# Nanobody mutations against a nucleotidyltransferase

The target was a nucleotidyltransferase from the Bacteroidota/Chlorobiota group.

Target sequence: MDKKYALNIAKRFSAEIKNIISAENVILFGSYAKGNYHKWSDIDIAIIVKNSNFDYFDIYKKLGAITLKLDTRIEPIIMDRTKDYSGFIESIKKEGIVIRS

Starting nanobody, numbered sequentially rather than by an antibody scheme: QVQLVETGGGLVQPGGSLRLSCTASGFSISMFWMTWYRQAPGKQRELVAVINMSGSSTNYTDSVRGRFTISRDNTKNMVYLQMNSLKPEDTAVYYCNVFGTDSWGQGTQVTVSS

Co-folded model of the target and the binder:
Amino acid sequence: MDKKYALNIAKRFSAEIKNIISAENVILFGSYAKGNYHKWSDIDIAIIVKNSNFDYFDIYKKLGAITLKLDTRIEPIIMDRTKDYSGFIESIKKEGIVIRS
Amino acid sequence: QVQLVETGGGLVQPGGSLRLSCTASGFSISMFWMTWYRQAPGKQRELVAVINMSGSSTNYTDSVRGRFTISRDNTKNMVYLQMNSLKPEDTAVYYCNVFGTDSWGQGTQVTVSS
């Protein structure tokens, strides 16, 4: 697997989640964005939202169903931009690759 | 009932080590990114470490990088924090949490003192 494949999967994932969650940004990050990936590396995808007025457990279950359809190495993380994660969102935005739906 | 219970804290000398454990019940941690936070007296709670669902990817705040290691065992529904080369500034209550949620347990006290 290579970076081109990971980008394609992230784009397909971004399209699939439109009916589940209203994402402000979708960002590929981690080893594929940095270029230090291997064949079995996870595909880390950040889903940035304006608010978290939803059932986290229910939403993650639905995201899991999509990963089973596309690629089980996809690891989604939902991040509410109004909450403080000690700079983690800013780091992802700086180092990641922005994926549009 | 969703619960996260932190254990393994204690009093330790500078340079010492501790291993914190977090036991989850009422849900499977395998579906979530997991975290350790800490809060020192008079300070805001700060994110210390993050681990992805599989355990293959981790991130740390700069002050602990190279000294602390987050890990997980999804079959046991547990998260760990190995803390080495402990310093007085690591003194805090440590909390395990599901990334993105605001539900906090009681935490476990770590005190680094000579």

All structures and binding outcomes here were predicted, not measured, and experiments might show otherwise.

## 1. W33Y

Our calculations indicated that W33Y disfavored complex formation. Trp33, in the binder's CDR1, lay against target Phe29, Asp44, Glu75, Pro76 and Ile77 and hydrogen-bonded to the Pro76 backbone. Tyrosine bonded instead to Asp44 and the Glu75 backbone, but no longer packed against Asp44 or Pro76. The new bonds apparently could not replace the fit of the larger indole ring, and Trp33 stayed.

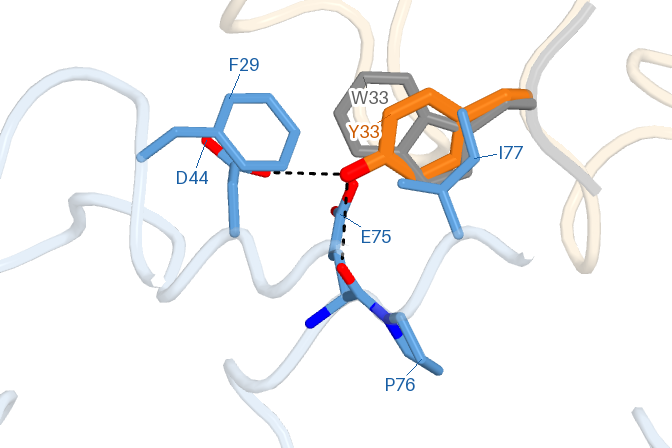
W33Y, with the old side chain in gray, the new one in orange, and target Phe29, Asp44, Glu75, Pro76 and Ile77 in blue. Dashes in these pictures mark polar contacts in a single prediction; some don't hold up in repeat predictions, and the text doesn't count them.

## 2. G100K

With the starting design still the baseline, G100K sharply lowered predicted affinity. Gly100 in CDR3 had hydrogen-bonded through its backbone to target Tyr56 and Lys83. The variant could not be placed reliably on the target and was dropped. A long cationic side chain may have strained the loop or been repelled by Lys83.

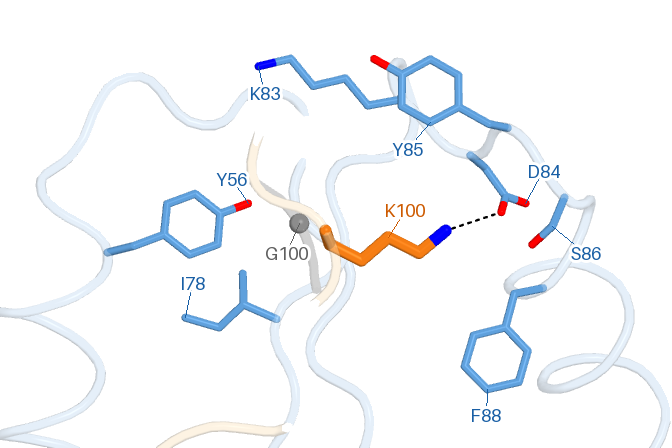
G100K among target residues including Tyr56, Lys83 and Tyr85.

## 3. M53H

Predicted affinity for the M53H variant went down steeply. Met53 in CDR2 had rested against target Tyr60, Glu75 and Pro76, with its backbone bonded to Glu75. Histidine gave no dependable binding geometry. Its rigid, more polar ring may have fitted poorly where flexible methionine could adapt, and Met53 was retained.

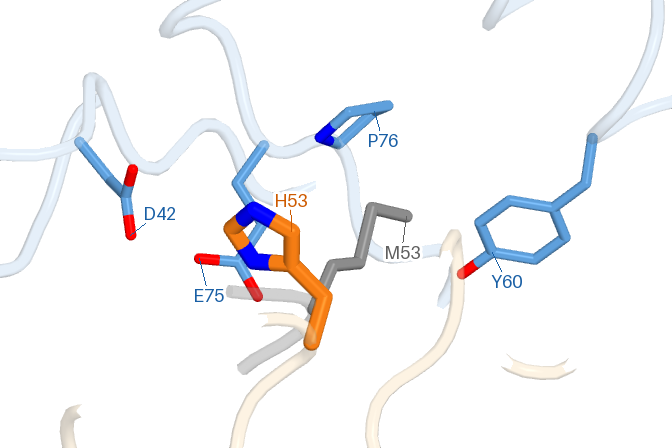
M53H beside target Asp42, Tyr60, Glu75 and Pro76.

## 4. W33E

The W33E variant was compared with the working design, and its predicted binding was judged far worse. No trustworthy complex emerged, and the mutation was discarded. Glutamate removed the broad ring that had covered target Phe29 and Ile77, and would presumably have brought negative charge close to target Asp44 and Glu75.

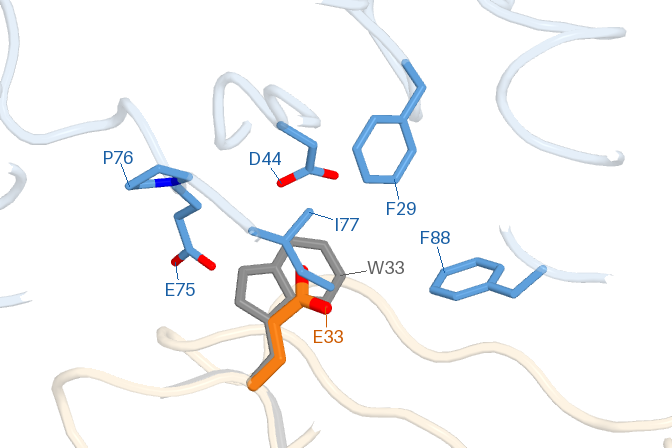
W33E laid onto the earlier design's pose, with target Phe29, Asp44, Glu75 and Ile77.

## 5. M31K

Our calculations indicated that M31K favored complex formation. Met31 in CDR1 had leaned on target Lys61, whereas the new lysine only grazed target Tyr60. Binder Val2 and Phe27 also lost contact with target Phe57. These losses did not explain the gain, although lysine may have suited a largely exposed position better than methionine. M31K entered the working design.

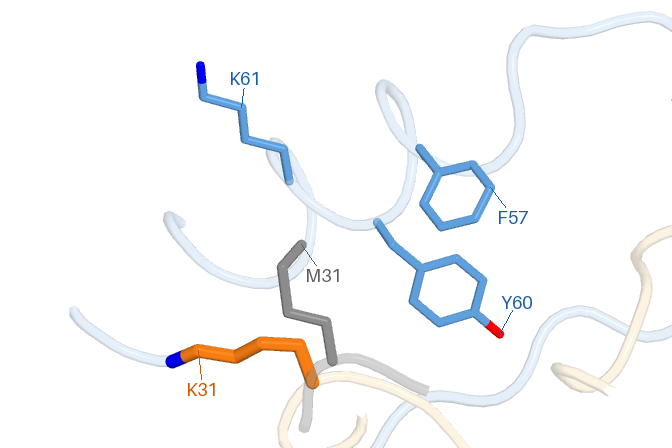
M31K near target Phe57, Tyr60 and Lys61.

## 6. M53R

Against the working design, now carrying M31K, M53R greatly lowered computed affinity. Arginine formed a salt bridge with target Glu75 and a hydrogen bond to the backbone of target Ile74, but gave up methionine's contact with Tyr60. Binder Asn52 and Ser54 lost side-chain bonds to Glu75, and binder Trp33 stopped packing against target Pro76.

Arginine may have competed with its neighbors for Glu75. Together with M53H, this suggested a preference for a flexible, nonpolar side chain, and Met53 stayed.

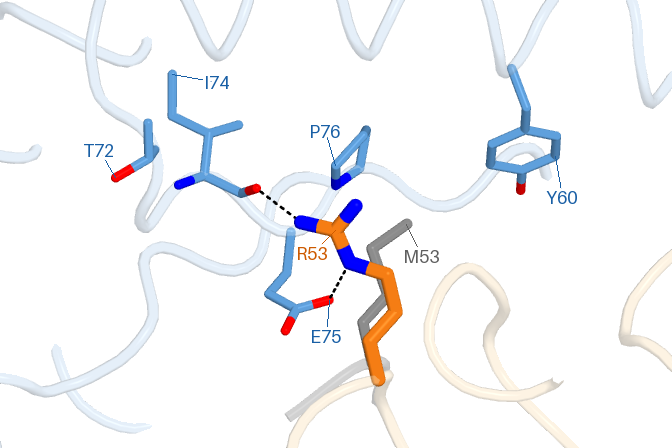
M53R with target Tyr60, Ile74, Glu75 and Pro76.

## 7. F99S

Predicted affinity for the F99S variant fell substantially. Phe99 in CDR3 had nestled among target Ile77, Met79, Tyr85 and Phe88, with a backbone bond to Tyr56. Serine kept only the Ile77 contact, and binder Trp33 lost its packing against target Pro76.

Binder Gly100 took over the bond to Tyr56, and binder Val2 and Phe27 returned to target Phe57, but this apparently did not make up for vacating a hydrophobic patch. Phe99 was kept.

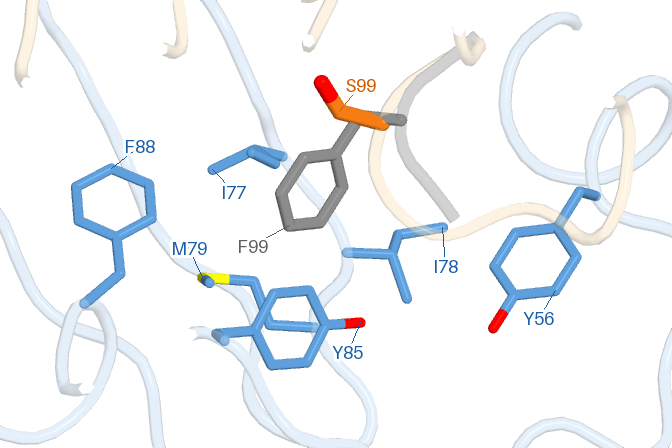
F99S facing target Tyr56, Ile77, Met79, Tyr85 and Phe88.

## 8. S56D

Set against the working design, the S56D variant was judged much worse in modelled binding. Ser56 in CDR2 had hydrogen-bonded to target Asp42. Aspartate replaced that hydroxyl donor with a negative charge beside the target's carboxylate, making repulsion the likely cause. The mutation was not carried forward.

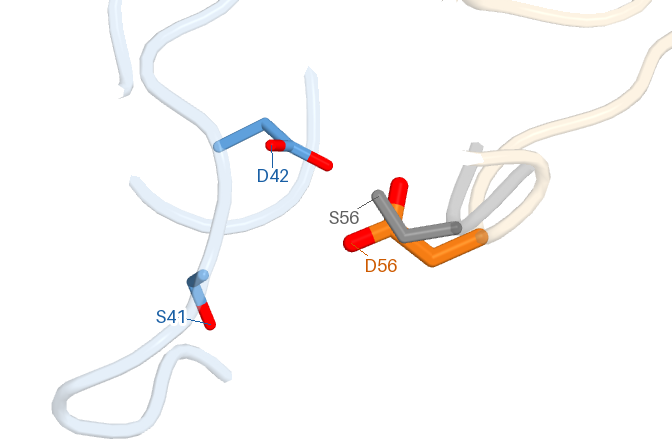
S56D next to target Ser41 and Asp42.

## 9. N52R

Our calculations indicated that N52R strongly disfavored complex formation. Asn52 in CDR2 had hydrogen-bonded to target Asp42, Asp44 and Glu75. Although arginine complemented these acids in charge, its complex could not be modelled with confidence. The site may have lacked room for so long a side chain, and the variant was set aside.

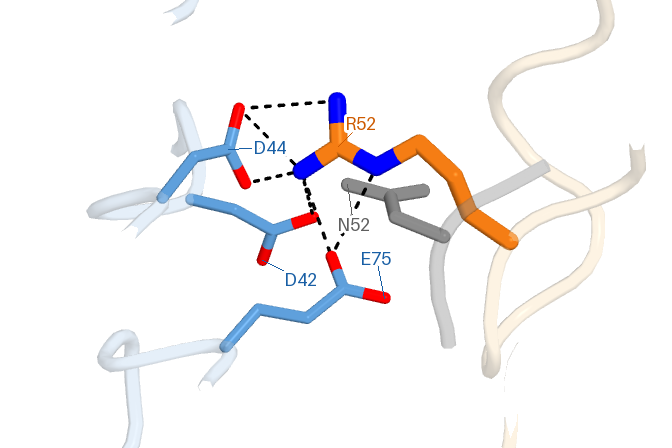
N52R with target Asp42, Asp44 and Glu75.

## 10. F32I

With the working design as the baseline, F32I sharply reduced expected affinity. Phe32 in CDR1 had sat against Tyr56, Phe57 and Tyr60, an aromatic cluster on a target helix. The isoleucine variant had no reliable bound arrangement and was dropped. Hydrophobicity alone seemed insufficient, perhaps because a branched side chain could not reproduce the flat face of a ring.

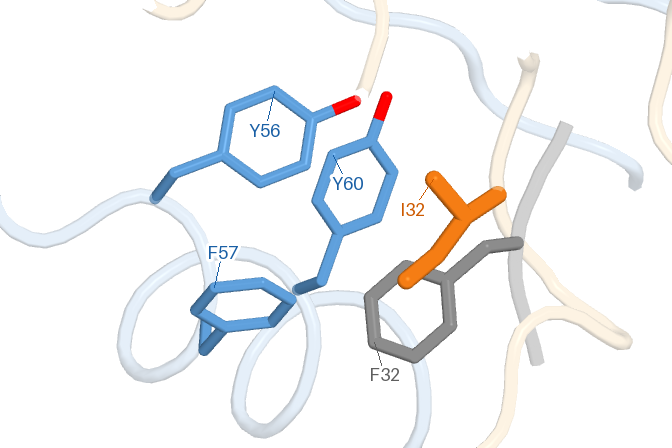
F32I beside target Tyr56, Phe57 and Tyr60.

## 11. S54T

Predicted affinity for the S54T variant went far down. At this CDR2 position, threonine preserved serine's hydrogen bonds to target Asp42 and Glu75. The losses lay elsewhere: binder Asn52 no longer bonded to Glu75, nor the binder's Phe99 backbone to target Tyr56. The added methyl group may have shifted the fit, though the local contacts did not explain so large a penalty. Ser54 remained.

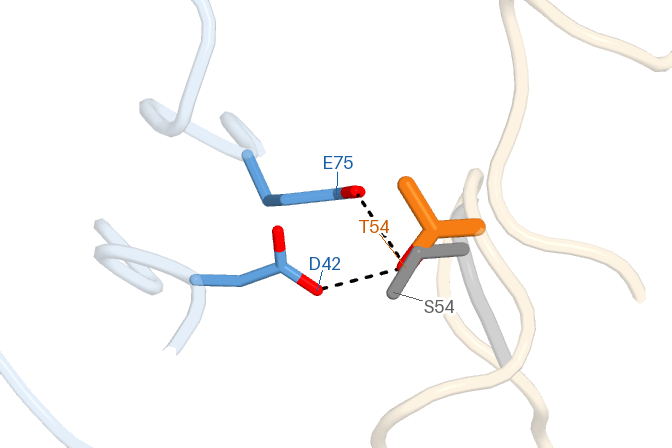
S54T with target Asp42 and Glu75.

## 12. S57V

The S57V variant was assessed against the working design, and its computed binding was far worse. Ser57 in CDR2 had hydrogen-bonded to target Asp44, while valine merely brushed Asp44 and Phe29. Binder Trp33 gained contact with target Phe88 but lost Asp44 and Glu75, and binder Met53 parted from target Tyr60. Valine probably both removed a useful hydroxyl and disturbed neighboring side chains, and it was not adopted.

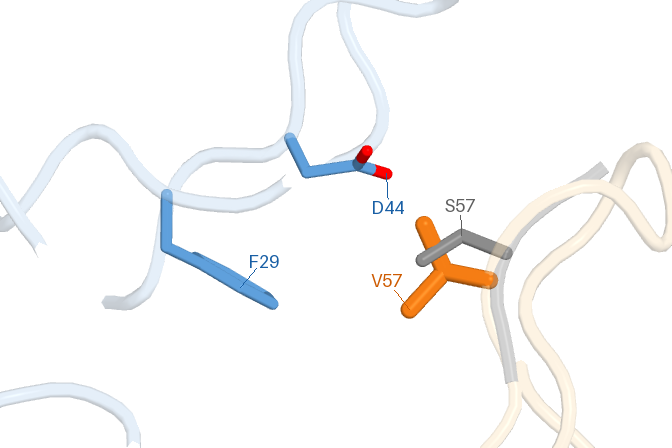
S57V near target Phe29 and Asp44.

## 13. W33Y

Our calculations indicated that W33Y, now on the M31K background, strongly disfavored complex formation. Tyrosine again bonded to target Asp44 and the Glu75 backbone, at the cost of packing against Asp44 and Pro76 and the bond to the Pro76 backbone. The exchange matched that in the starting design, so it did not account for the heavier penalty. Trp33 was retained.

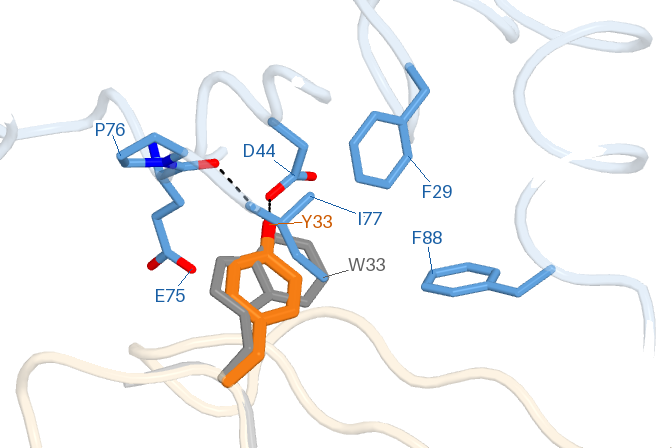
W33Y among target Phe29, Asp44, Glu75, Pro76, Ile77 and Phe88.

## 14. N52G

Relative to the working design, N52G raised predicted affinity. Glycine gave up asparagine's hydrogen bonds to target Asp42, Asp44 and Glu75, keeping only marginal contact with Glu75. Binder Phe27 regained target Phe57, while binder Trp33 lost its packing against target Pro76.

The contacts alone did not explain the improvement. Removing the side chain may have relieved crowding or let CDR2 relax, which would also fit the poor result with arginine. N52G joined M31K in the working design.

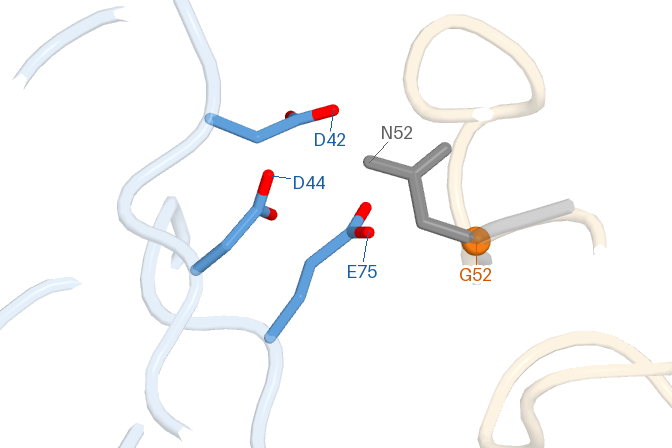
N52G beside target Asp42, Asp44 and Glu75.

## 15. W33Y

Predicted affinity for W33Y, made alongside M31K and N52G, dropped steeply. This time tyrosine did pack against target Pro76, and it still bonded to Asp44 and the Glu75 backbone. On every background, however, it lacked tryptophan's packing against Asp44 and its bond to the Pro76 backbone, suggesting that the indole's shape and donor position mattered. The working design was unchanged.

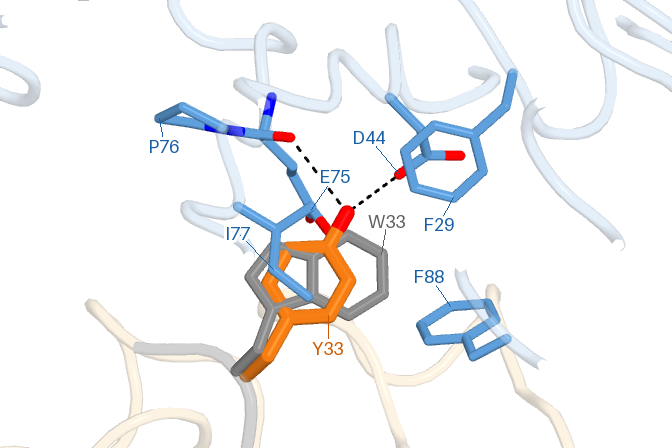
W33Y with target Phe29, Asp44, Glu75, Pro76, Ile77 and Phe88.

## 16. W33L

Compared with the working design, the W33L variant was judged far worse in predicted binding. Its placement on the target was uncertain, and it was discarded. Leucine was nonpolar but had no side-chain donor for the target's Pro76 backbone, and was probably too small to span the surface formed by Phe29, Asp44, Glu75 and Ile77.

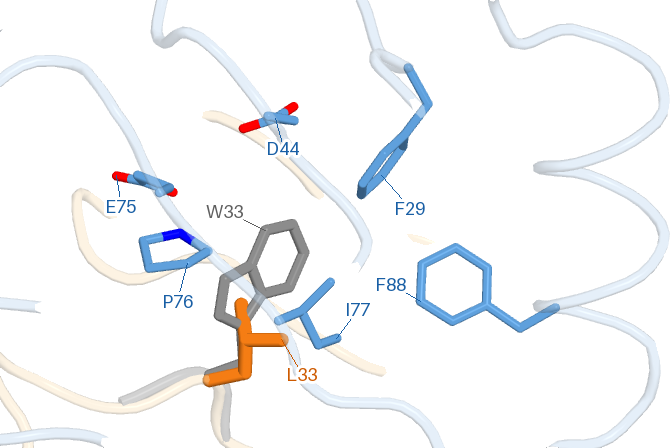
W33L laid onto the earlier design's pose, with target Phe29, Asp44, Glu75, Pro76 and Ile77.

## 17. G100N

Our calculations indicated that G100N disfavored complex formation. By now, Gly100 in CDR3 only skimmed target Tyr56. Asparagine hydrogen-bonded to target Tyr56, Lys83 and Tyr85 and lay against both tyrosines, so the contacts gave no reason for the decline. Taken with G100K, the result suggested that the loop benefited from glycine's small size or backbone freedom. Gly100 stayed.

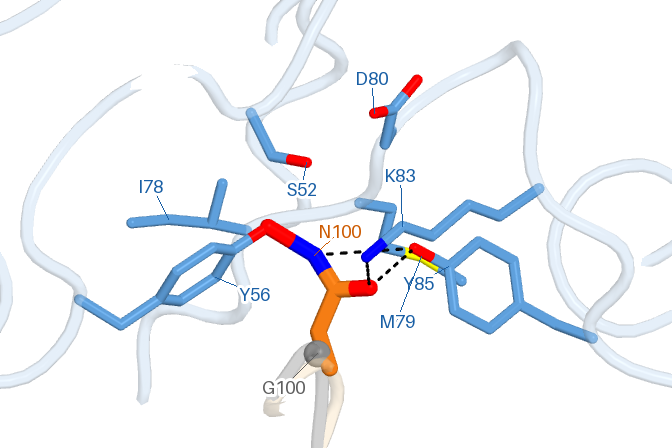
G100N among target residues including Tyr56, Lys83 and Tyr85.

## The final design

The best design carried M31K and N52G. It was predicted to bind far better than the starting nanobody, and its interface was modelled with confidence.

Final sequence: QVQLVETGGGLVQPGGSLRLSCTASGFSISKFWMTWYRQAPGKQRELVAVIGMSGSSTNYTDSVRGRFTISRDNTKNMVYLQMNSLKPEDTAVYYCNVFGTDSWGQGTQVTVSS

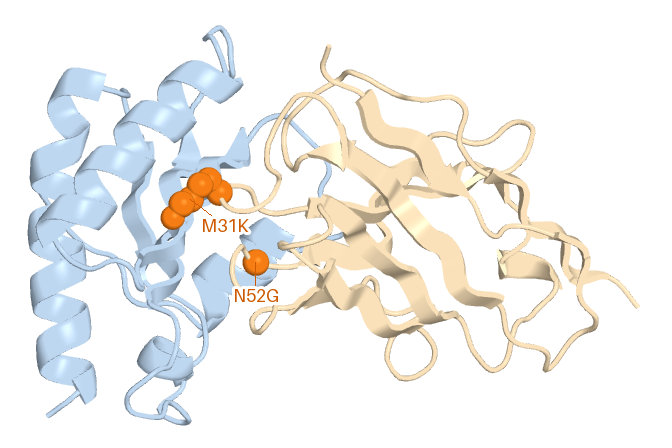
The final complex, with the target in pale blue, the binder in pale orange, and the M31K and N52G sites as orange spheres.

## What the predictions favored against this target

The predictions favored aromatic anchors on the binder: Phe32 against the target helix bearing Phe57 and Tyr60, Trp33 across target Phe29, Asp44, Glu75 and Ile77 with a bond to the Pro76 backbone, and Phe99 among target Ile77, Met79, Tyr85 and Phe88. Every replacement tried at these positions weakened predicted binding.

In CDR2, the target's acidic Asp42, Asp44 and Glu75 were best met by small, neutral hydroxyl donors at binder Ser54, Ser56 and Ser57, with flexible, nonpolar Met53 reaching target Tyr60. Glycine was preferred at binder positions 52 and 100, and lysine over methionine at the peripheral position 31. Binder Phe27, Leu47, Val50, Asn59 and Thr101 also touched the target, but were never varied.

The models argued against shrinking the aromatic anchors, placing acids beside the target's carboxylates, and using branched side chains at binder positions 54 and 57. They also disfavored arginine at 52 and 53, despite its complementary charge. Extra hydrogen bonds or a salt bridge were no guarantee of better predicted binding, which seemed to depend more on preserving the anchors and leaving the loops room to fit.